The target is a HEAT repeat domain-containing protein.

Target sequence: MTTSTGRSRRVRTLLARFRIPLVLLTLFACQDRSFTADLSSSDTAARIRAIEFLGTQRDRAAITDFLEALQDSVVEVQAKAAWALGMVQAKEAVVPIVAMLSHEEARVRQSASLALLQIEEPEAIEPLKAAILVEQDDWVRQDMEEAIEHLKQFEGESDVGEASFR

Starting minibinder sequence: DREELERELAKLRRRRENAEETYEMFAFALYLFVQNNGGDAEDDREYNRIMRIIERYGRKYEEASREIREVERRL

Backbone model:
Amino acid sequence: MTTSTGRSRRVRTLLARFRIPLVLLTLFACQDRSFTADLSSSDTAARIRAIEFLGTQRDRAAITDFLEALQDSVVEVQAKAAWALGMVQAKEAVVPIVAMLSHEEARVRQSASLALLQIEEPEAIEPLKAAILVEQDDWVRQDMEEAIEHLKQFEGESDVGEASFR
Amino acid sequence: DREELERELAKLRRRRENAEETYEMFAFALYLFVQNNGGDAEDDREYNRIMRIIERYGRKYEEASREIREVERRL
């Protein structure tokens, strides 16, 4: 329905709602891709910025580093790593992200739910159903429910992938 | 009482902050996606998937904001 130009205008309108200046977003997006070294920085803020940058670029070369960041000592880094793995649709992250569905912090459980939705592997459906049974945060539970509903449309795709080499 | 209301207010403010942060991360990522992509069915599905998350968390932000104002009126 909308053209590429119309979509850009719509997204800029959404960003303006929260008063994020487009100049700042543009400068962030244009930064040097040498952020890879920052993924192992002793500075937490540098690690977070690197994950955010590489995730928004959908840089699949960083998947191993994102997987390592799931074990970061800082909860925010863990949540950002899950988000980034979702953005790059890293199928190899499904198992470790499923483990995060039982994390003590609601923010981490939320990031895990959204990442599983984005990765679109239907094997996450049953772990999500199990997680819903014990989830106490109604917002996180809603995200898990939405992830399940979204993933159901891909149950045949995993089978189709196998069928396609028959 | 007042202490209970202040605890509820702190919880609501954390929820609003979380919704705002989630909204911003996905909105920024979608902005970059739109700058680099467009026009095919795969791009349409990706756009719509991310946009639904953005809209959901925009609604969560508004919901938390309304609840915050309600609690603030009682203080």
């Amino acid at each position: 329905m909308t053209t590429s130009t119309g979509r850009s205008r719509r997204v800029r309108t959404l960003l303006a709602r929260f008063r994020i200046p487009l100049v700042l977003l543009t400068l962030f997006a244009c930064q040097d891709r040498s952020f890879t070294a920052d993924l192992s920085s002793s500075d937490t803020a540098a690690r977070i910025r690197a994950i955010e940058f590489l995730g928004t670029q959908r840089d699949r070369a960083a998947i191993t580093d994102f997987l390592e960041a799931l074990q970061d000592s800082v909860v925010e880094v863990q949540a950002k790593a899950a988000w980034a793995l979702g953005m790059v649709q890293a199928k190899e992250a499904v198992v470790p992200i499923v483990a995060m569905l039982s994390h003590e912090e609601a923010r981490v459980r939320q990031s895990a739910s959204l990442a599983l939705l984005q990765i679109e592997e239907p094997e996450a459906i049953e772990p999500l159903k199990a997680a819903i049974l014990v989830e106490q945060d109604d917002w996180v539970r809603q995200d898990m429910e939405e992830a399940i509903e979204h993933l159901k449309q891909f149950e045949g795709e995993s089978d189709v992938g196998e069928a396609s080499f028959r | 009482d007042r202490e209970e209301l202040e605890r509820e207010l702190a919880k609501l403010r954390r929820r609003r902050e979380n919704a705002e942060e989630t909204y911003e991360m996905f909105a920024f990522a979608l902005y970059l996606f739109v700058q680099n992509n467009g026009g095919d069915a795969e791009d349409d599905r990706e756009y719509n998937r991310i946009m639904r998350i953005i809209e959901r968390y925009g609604r969560k932000y508004e919901e938390a904001s309304r609840e915050i104002r309600e609690v603030e009126r009682r203080l």

Every structure and binding effect described here is predicted by computation rather than measured.

## Step 1: Y47W

The first change is Y to W at position 47, in the binder's second helix, where the tyrosine rests against target R7. Note on Y47W: predicted binding stays about level.

The larger ring keeps R7 and reaches target R10 and V11. Other contacts shift both ways, with binder I54 gaining target L14 and binder Y31 losing target R12, for example. Gains and losses may cancel, and the starting design remains the running best.

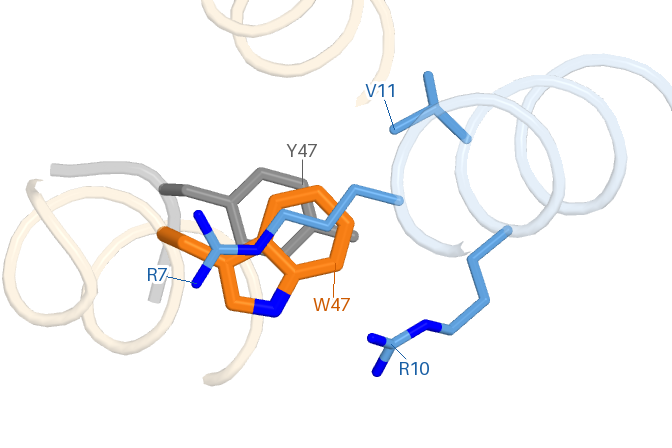
Y47W, with the old side chain in gray, the new one in orange, and target R7, R10 and V11 in blue. The close-ups each come from a single predicted structure, whose polar contacts are dashed; only those that persist from model to model count as bonds in the text.

## Step 2: K60Q

Next is K to Q at position 60, in the second helix. The lysine lies against target W139 and hydrogen-bonds to Q142. K60Q: a worse binder, by prediction.

Glutamine trades those contacts for a hydrogen bond to target D143, and binder R15 and A19 lose their contacts with target D138 and W139, respectively. A shorter, neutral side chain probably suits this acidic patch less well than a long, positive one. The change is dropped.

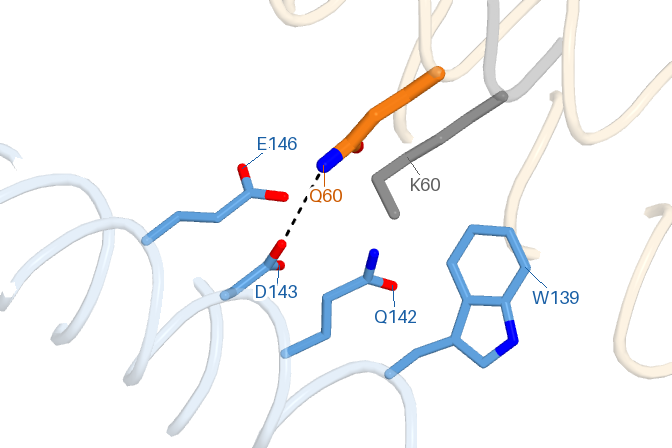
K60Q with target W139, Q142, D143 and E146.

## Step 3: K11R

This step changes K to R at position 11, in the first helix, where the lysine has no lasting contact with the target. K11R is worth a look, because it improves predicted binding.

Arginine keeps the positive charge and likewise makes no stable contact. Elsewhere, binder E24 picks up target F18, while binder F28 loses the target's own F28. These contacts do not explain the gain. R11 joins the running best.

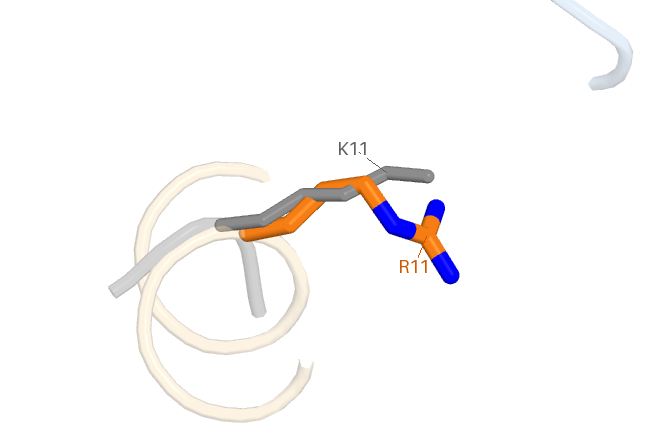
K11R, with no target residue near enough to be drawn.

## Step 4: R45N

The change is R to N at position 45, in the second helix. The arginine forms a salt bridge with target E120 and leans on target R166, hydrogen-bonding to its backbone. In summary, the predicted direction of binding for R45N is upward.

Asparagine holds no steady contact, but binder R49 now meets target L117, and binder F28 and L32 meet target F28, while some other contacts lapse. Removing the long side chain may let the helices settle better, though the cause is uncertain. N45 is carried forward with R11.

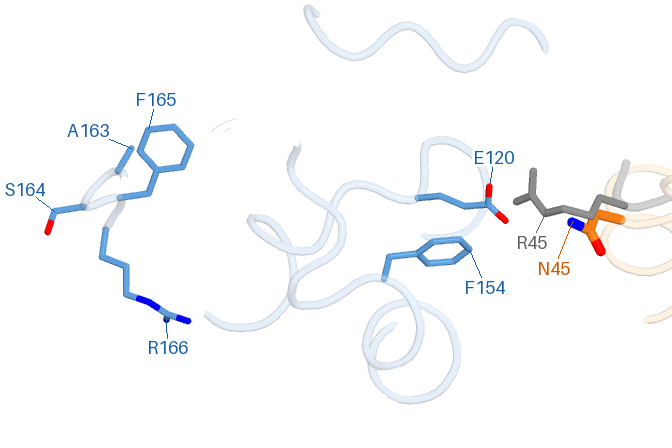
R45N with target E120, F154, F165 and R166 among the residues drawn.

## Step 5: K60R

Now comes K to R at position 60, where the lysine still touches target W139 and hydrogen-bonds to Q142. In the K60R variant, the binder's hold on the target is predicted to be stronger.

Arginine preserves those contacts and adds a hydrogen bond to the W139 backbone and a salt bridge to target D143. Binder R56 also gains a salt bridge to target E146. Together with the glutamine result, this suggests that the site favors length and positive charge, with arginine's broad guanidinium group serving several partners at once. R60 joins R11 and N45 in the running best.

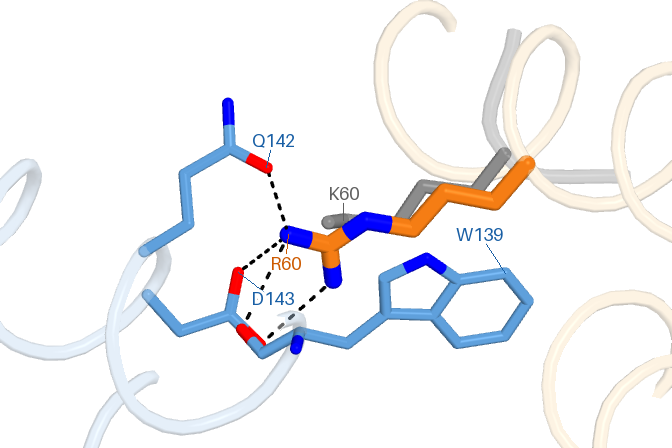
K60R with target W139, Q142 and D143.

## Step 6: R56Y

One helical turn away, the change is R to Y at position 56. The arginine forms salt bridges with target D143 and E146 and lies along the latter. Note on R56Y: computed binding goes down.

Tyrosine hydrogen-bonds to D143 and still touches E146, but a neutral ring cannot form salt bridges. Binder N18 also loses its hydrogen bond to target Q110. The likely lesson is that these acidic residues need a countercharge more than they need mere contact. R56 stays.

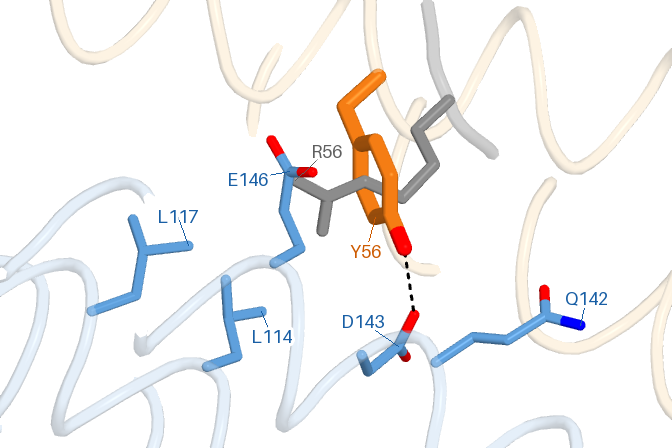
R56Y with target L114, L117, Q142, D143 and E146.

## Step 7: F26H

In the first helix, the change is F to H at position 26. The phenylalanine nestles among target W83, M87, L114 and Q118. F26H: no real change in predicted binding.

The smaller, more polar histidine keeps only W83. Binder R49 gains a hydrogen bond to target Q118, which might compensate, but it also approaches the positive target R58. The contacts do not fully explain why the lost packing costs so little. The running best keeps F26.

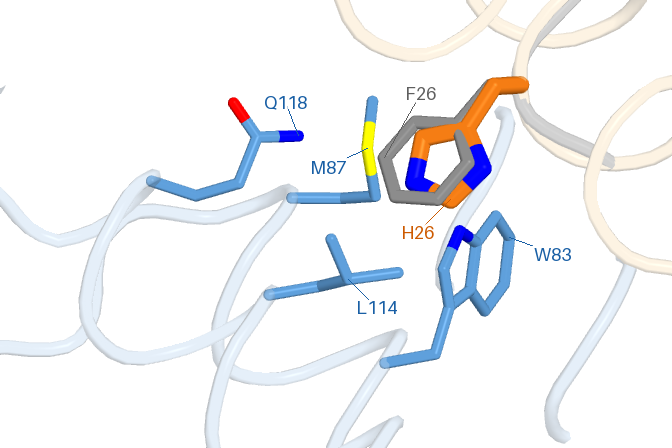
F26H with target W83, M87, L114 and Q118.

## Step 8: I50D

This step changes I to D at position 50, in the second helix, where isoleucine only grazes target M87 and Q118. I50D is worth a look, because it adds a charge yet hardly moves predicted binding.

Aspartate makes a salt bridge with target R58 and a hydrogen bond with Q118. A charged group has to shed water to enter an interface, and that cost may offset the new bonds. I50 is retained.

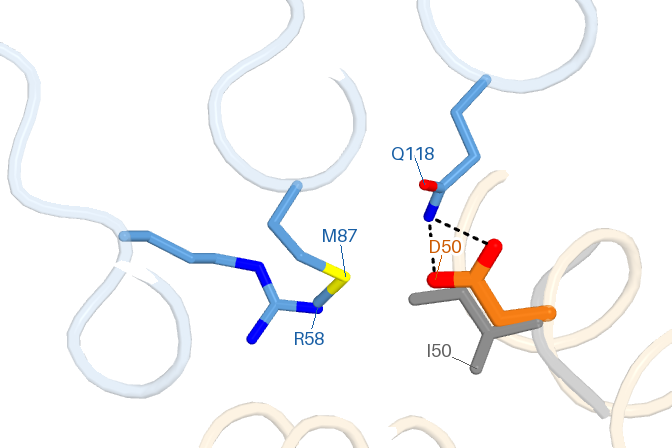
I50D with target R58, M87 and Q118.

## Step 9: R52A

The change is R to A at position 52, a second-helix residue that just brushes target H150. In summary, R52A sends modelled binding neither clearly up nor down.

Alanine has no lasting target contact, and the other contacts are undisturbed. The arginine probably contributes little to the interface, but with nothing gained by removing it, the running best stands.

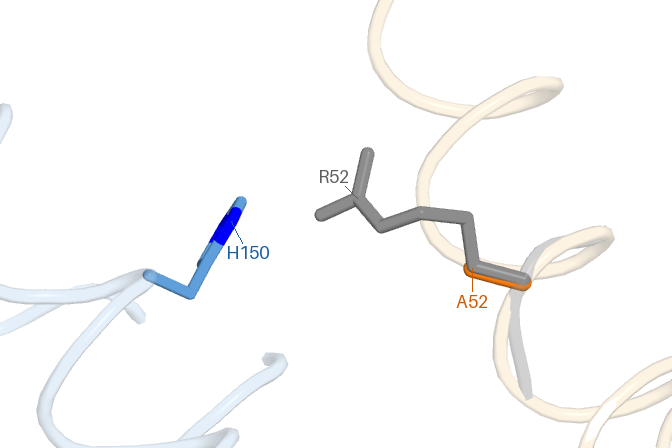
R52A with target H150.

## Step 10: E46Q

Next is E to Q at position 46, in the second helix, where glutamate forms a salt bridge with target R58. In the E46Q variant, the binder's predicted hold is essentially unchanged.

Glutamine, similar in size but neutral, makes only glancing contact with target R58 and M87. The salt bridge appears dispensable, as is often true of ion pairs that water can reach. The change is not kept.

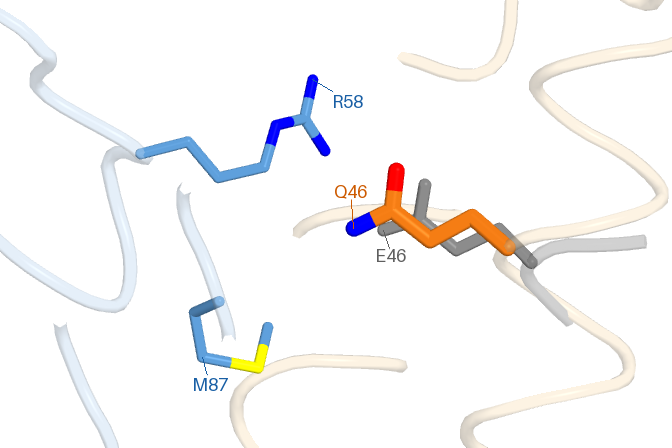
E46Q with target R58 and M87.

## Step 11: E21D

In the first helix, the change is E to D at position 21. The glutamate pairs with target K80 but also sits near the like charges of target E52 and E76. Note on E21D: predicted binding stays put.

The shorter aspartate avoids those acidic neighbors and switches its salt bridge to target R107. Binder F28 meanwhile shifts from target L25 to V23. Any relief from repulsion seems too small to matter, or is offset by these exchanges. E21 remains.

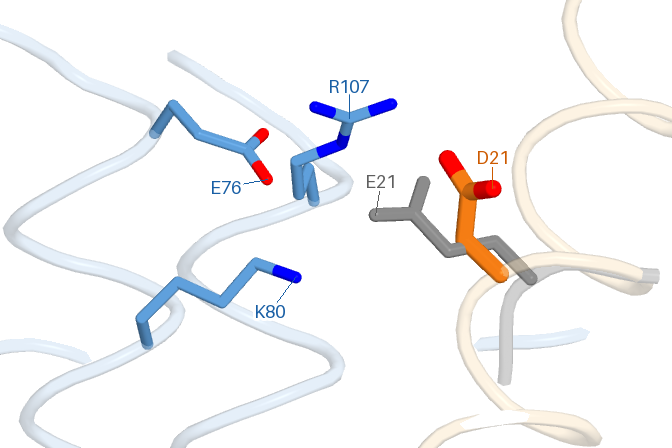
E21D with target E76, K80 and R107.

## Step 12: E46D

This step changes E to D at position 46, shortening the side chain that pairs with target R58. E46D: much the same computed binding.

Aspartate keeps the salt bridge. Elsewhere, binder I53 gains target Q118, and binder Y57 loses its hydrogen bond to target Q110. Since glutamine also fares about the same, neither charge nor exact length seems decisive here. The running best keeps E46.

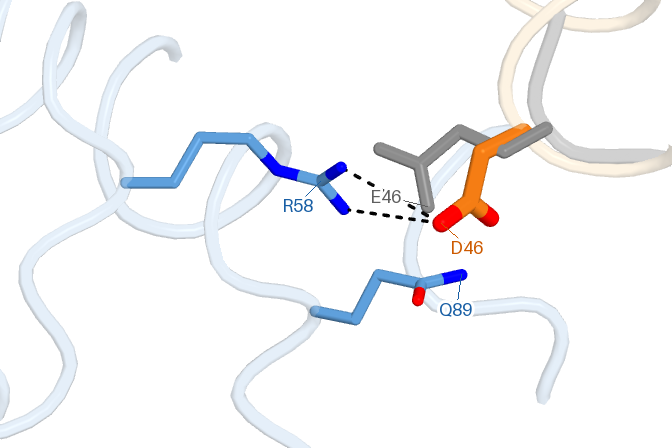
E46D with target R58 and Q89.

## Step 13: E20L

The change is E to L at position 20, in the first helix, where glutamate lies against F18 in a target loop. E20L is worth a look, because this swap of charged for nonpolar leaves predicted binding about where it is.

Leucine touches the same F18, and binder M25 gains target K80. The carbon stem of glutamate may already supply what packing the ring can use. E20 stays.

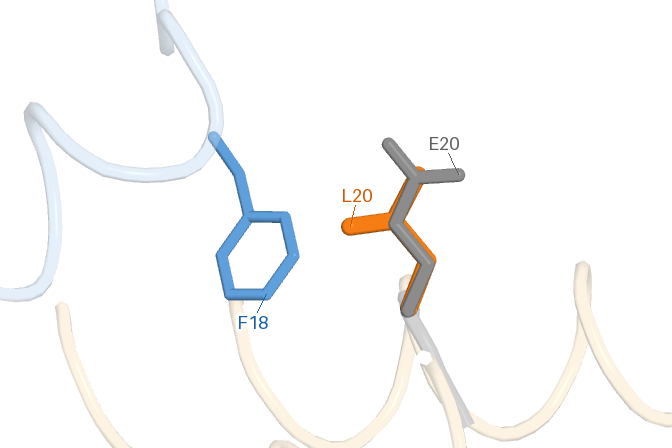
E20L with target F18.

## Step 14: E24D

A turn farther along, the change is E to D at position 24. The glutamate rests on target loop residues F18 and I20. In summary, E24D gives predicted binding no clear direction.

Aspartate retains I20 but no longer reaches F18, and binder F28 loses target L25. Binder E20, Y23 and Y61 still cover F18, which may explain the tolerance. The change is set aside.

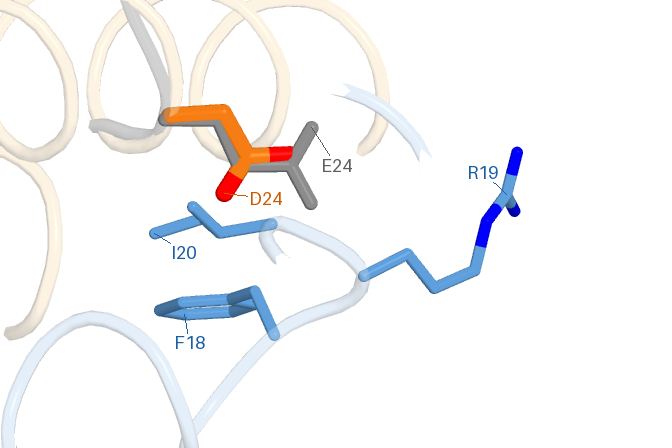
E24D with target F18, R19 and I20.

## Step 15: Y57M

In the second helix, the change is Y to M at position 57. The tyrosine lies against target Q110, L114 and D143 and hydrogen-bonds to Q110 and D143. In the Y57M variant, the binder's modelled hold is about the same.

Methionine lacks the hydroxyl and only skims Q110 and D143. New contacts from binder M25 to target K80 and binder R56 to target Q142 might compensate, but others are lost, so the result has no clear explanation. Y57 is retained.

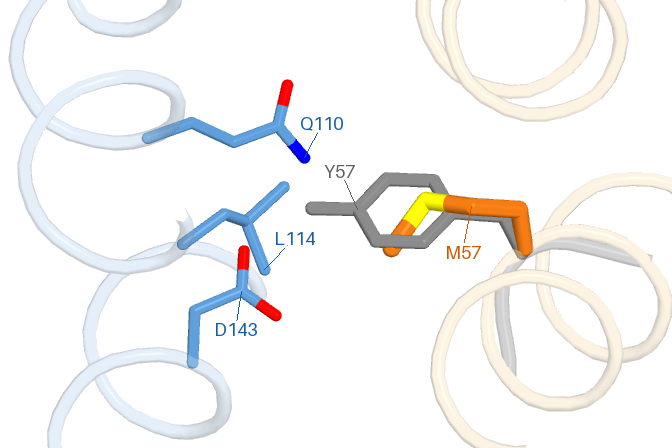
Y57M with target Q110, L114 and D143.

## What this target wants

The best design overall combines K11R, R45N and K60R, and it is predicted to be a far better binder than the starting design.

Final sequence: DREELERELARLRRRRENAEETYEMFAFALYLFVQNNGGDAEDDNEYNRIMRIIERYGRRYEEASREIREVERRL

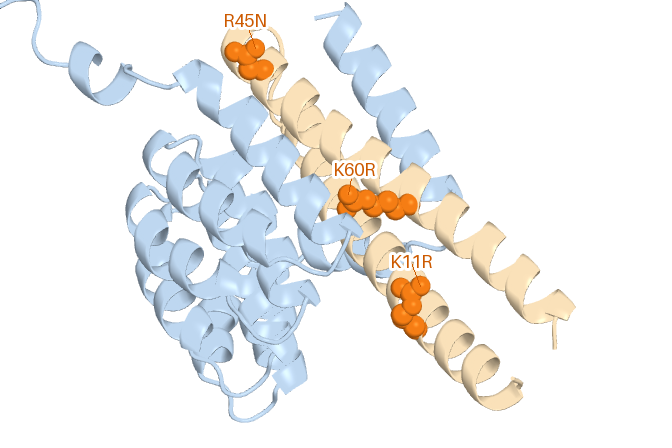
The final complex, with the target in pale blue, the binder in pale orange, and the side chains that differ from the start as orange spheres.

The predictions most clearly favor long, positive side chains facing target W139, Q142, D143 and E146. Arginine is the best residue tried at binder positions 56 and 60, and the neutral replacements, Y56 and Q60, are the ones to avoid. The predictions also favor arginine at position 11 and the small, neutral asparagine at 45, although neither makes steady contact with the target.

Much of the remaining modelled interface is nonpolar. Binder M25, F26, A29 and I53 cover the surface around target W83, M87 and L114, while binder Y23, A27, L30 and Y31 line target V11, L14, L15 and F18. Binder R15, D44 and E62 add salt bridges. Of these positions only 26 is varied, and it tolerates histidine, so the needs of the others are inferred from structure alone.

The changes tried at binder positions 20, 21, 24, 46, 47, 50, 52 and 57 also make little predicted difference, even when they add bulk or a salt bridge. The predictions allow latitude there, and favor keeping positive charge against the target's acidic patch.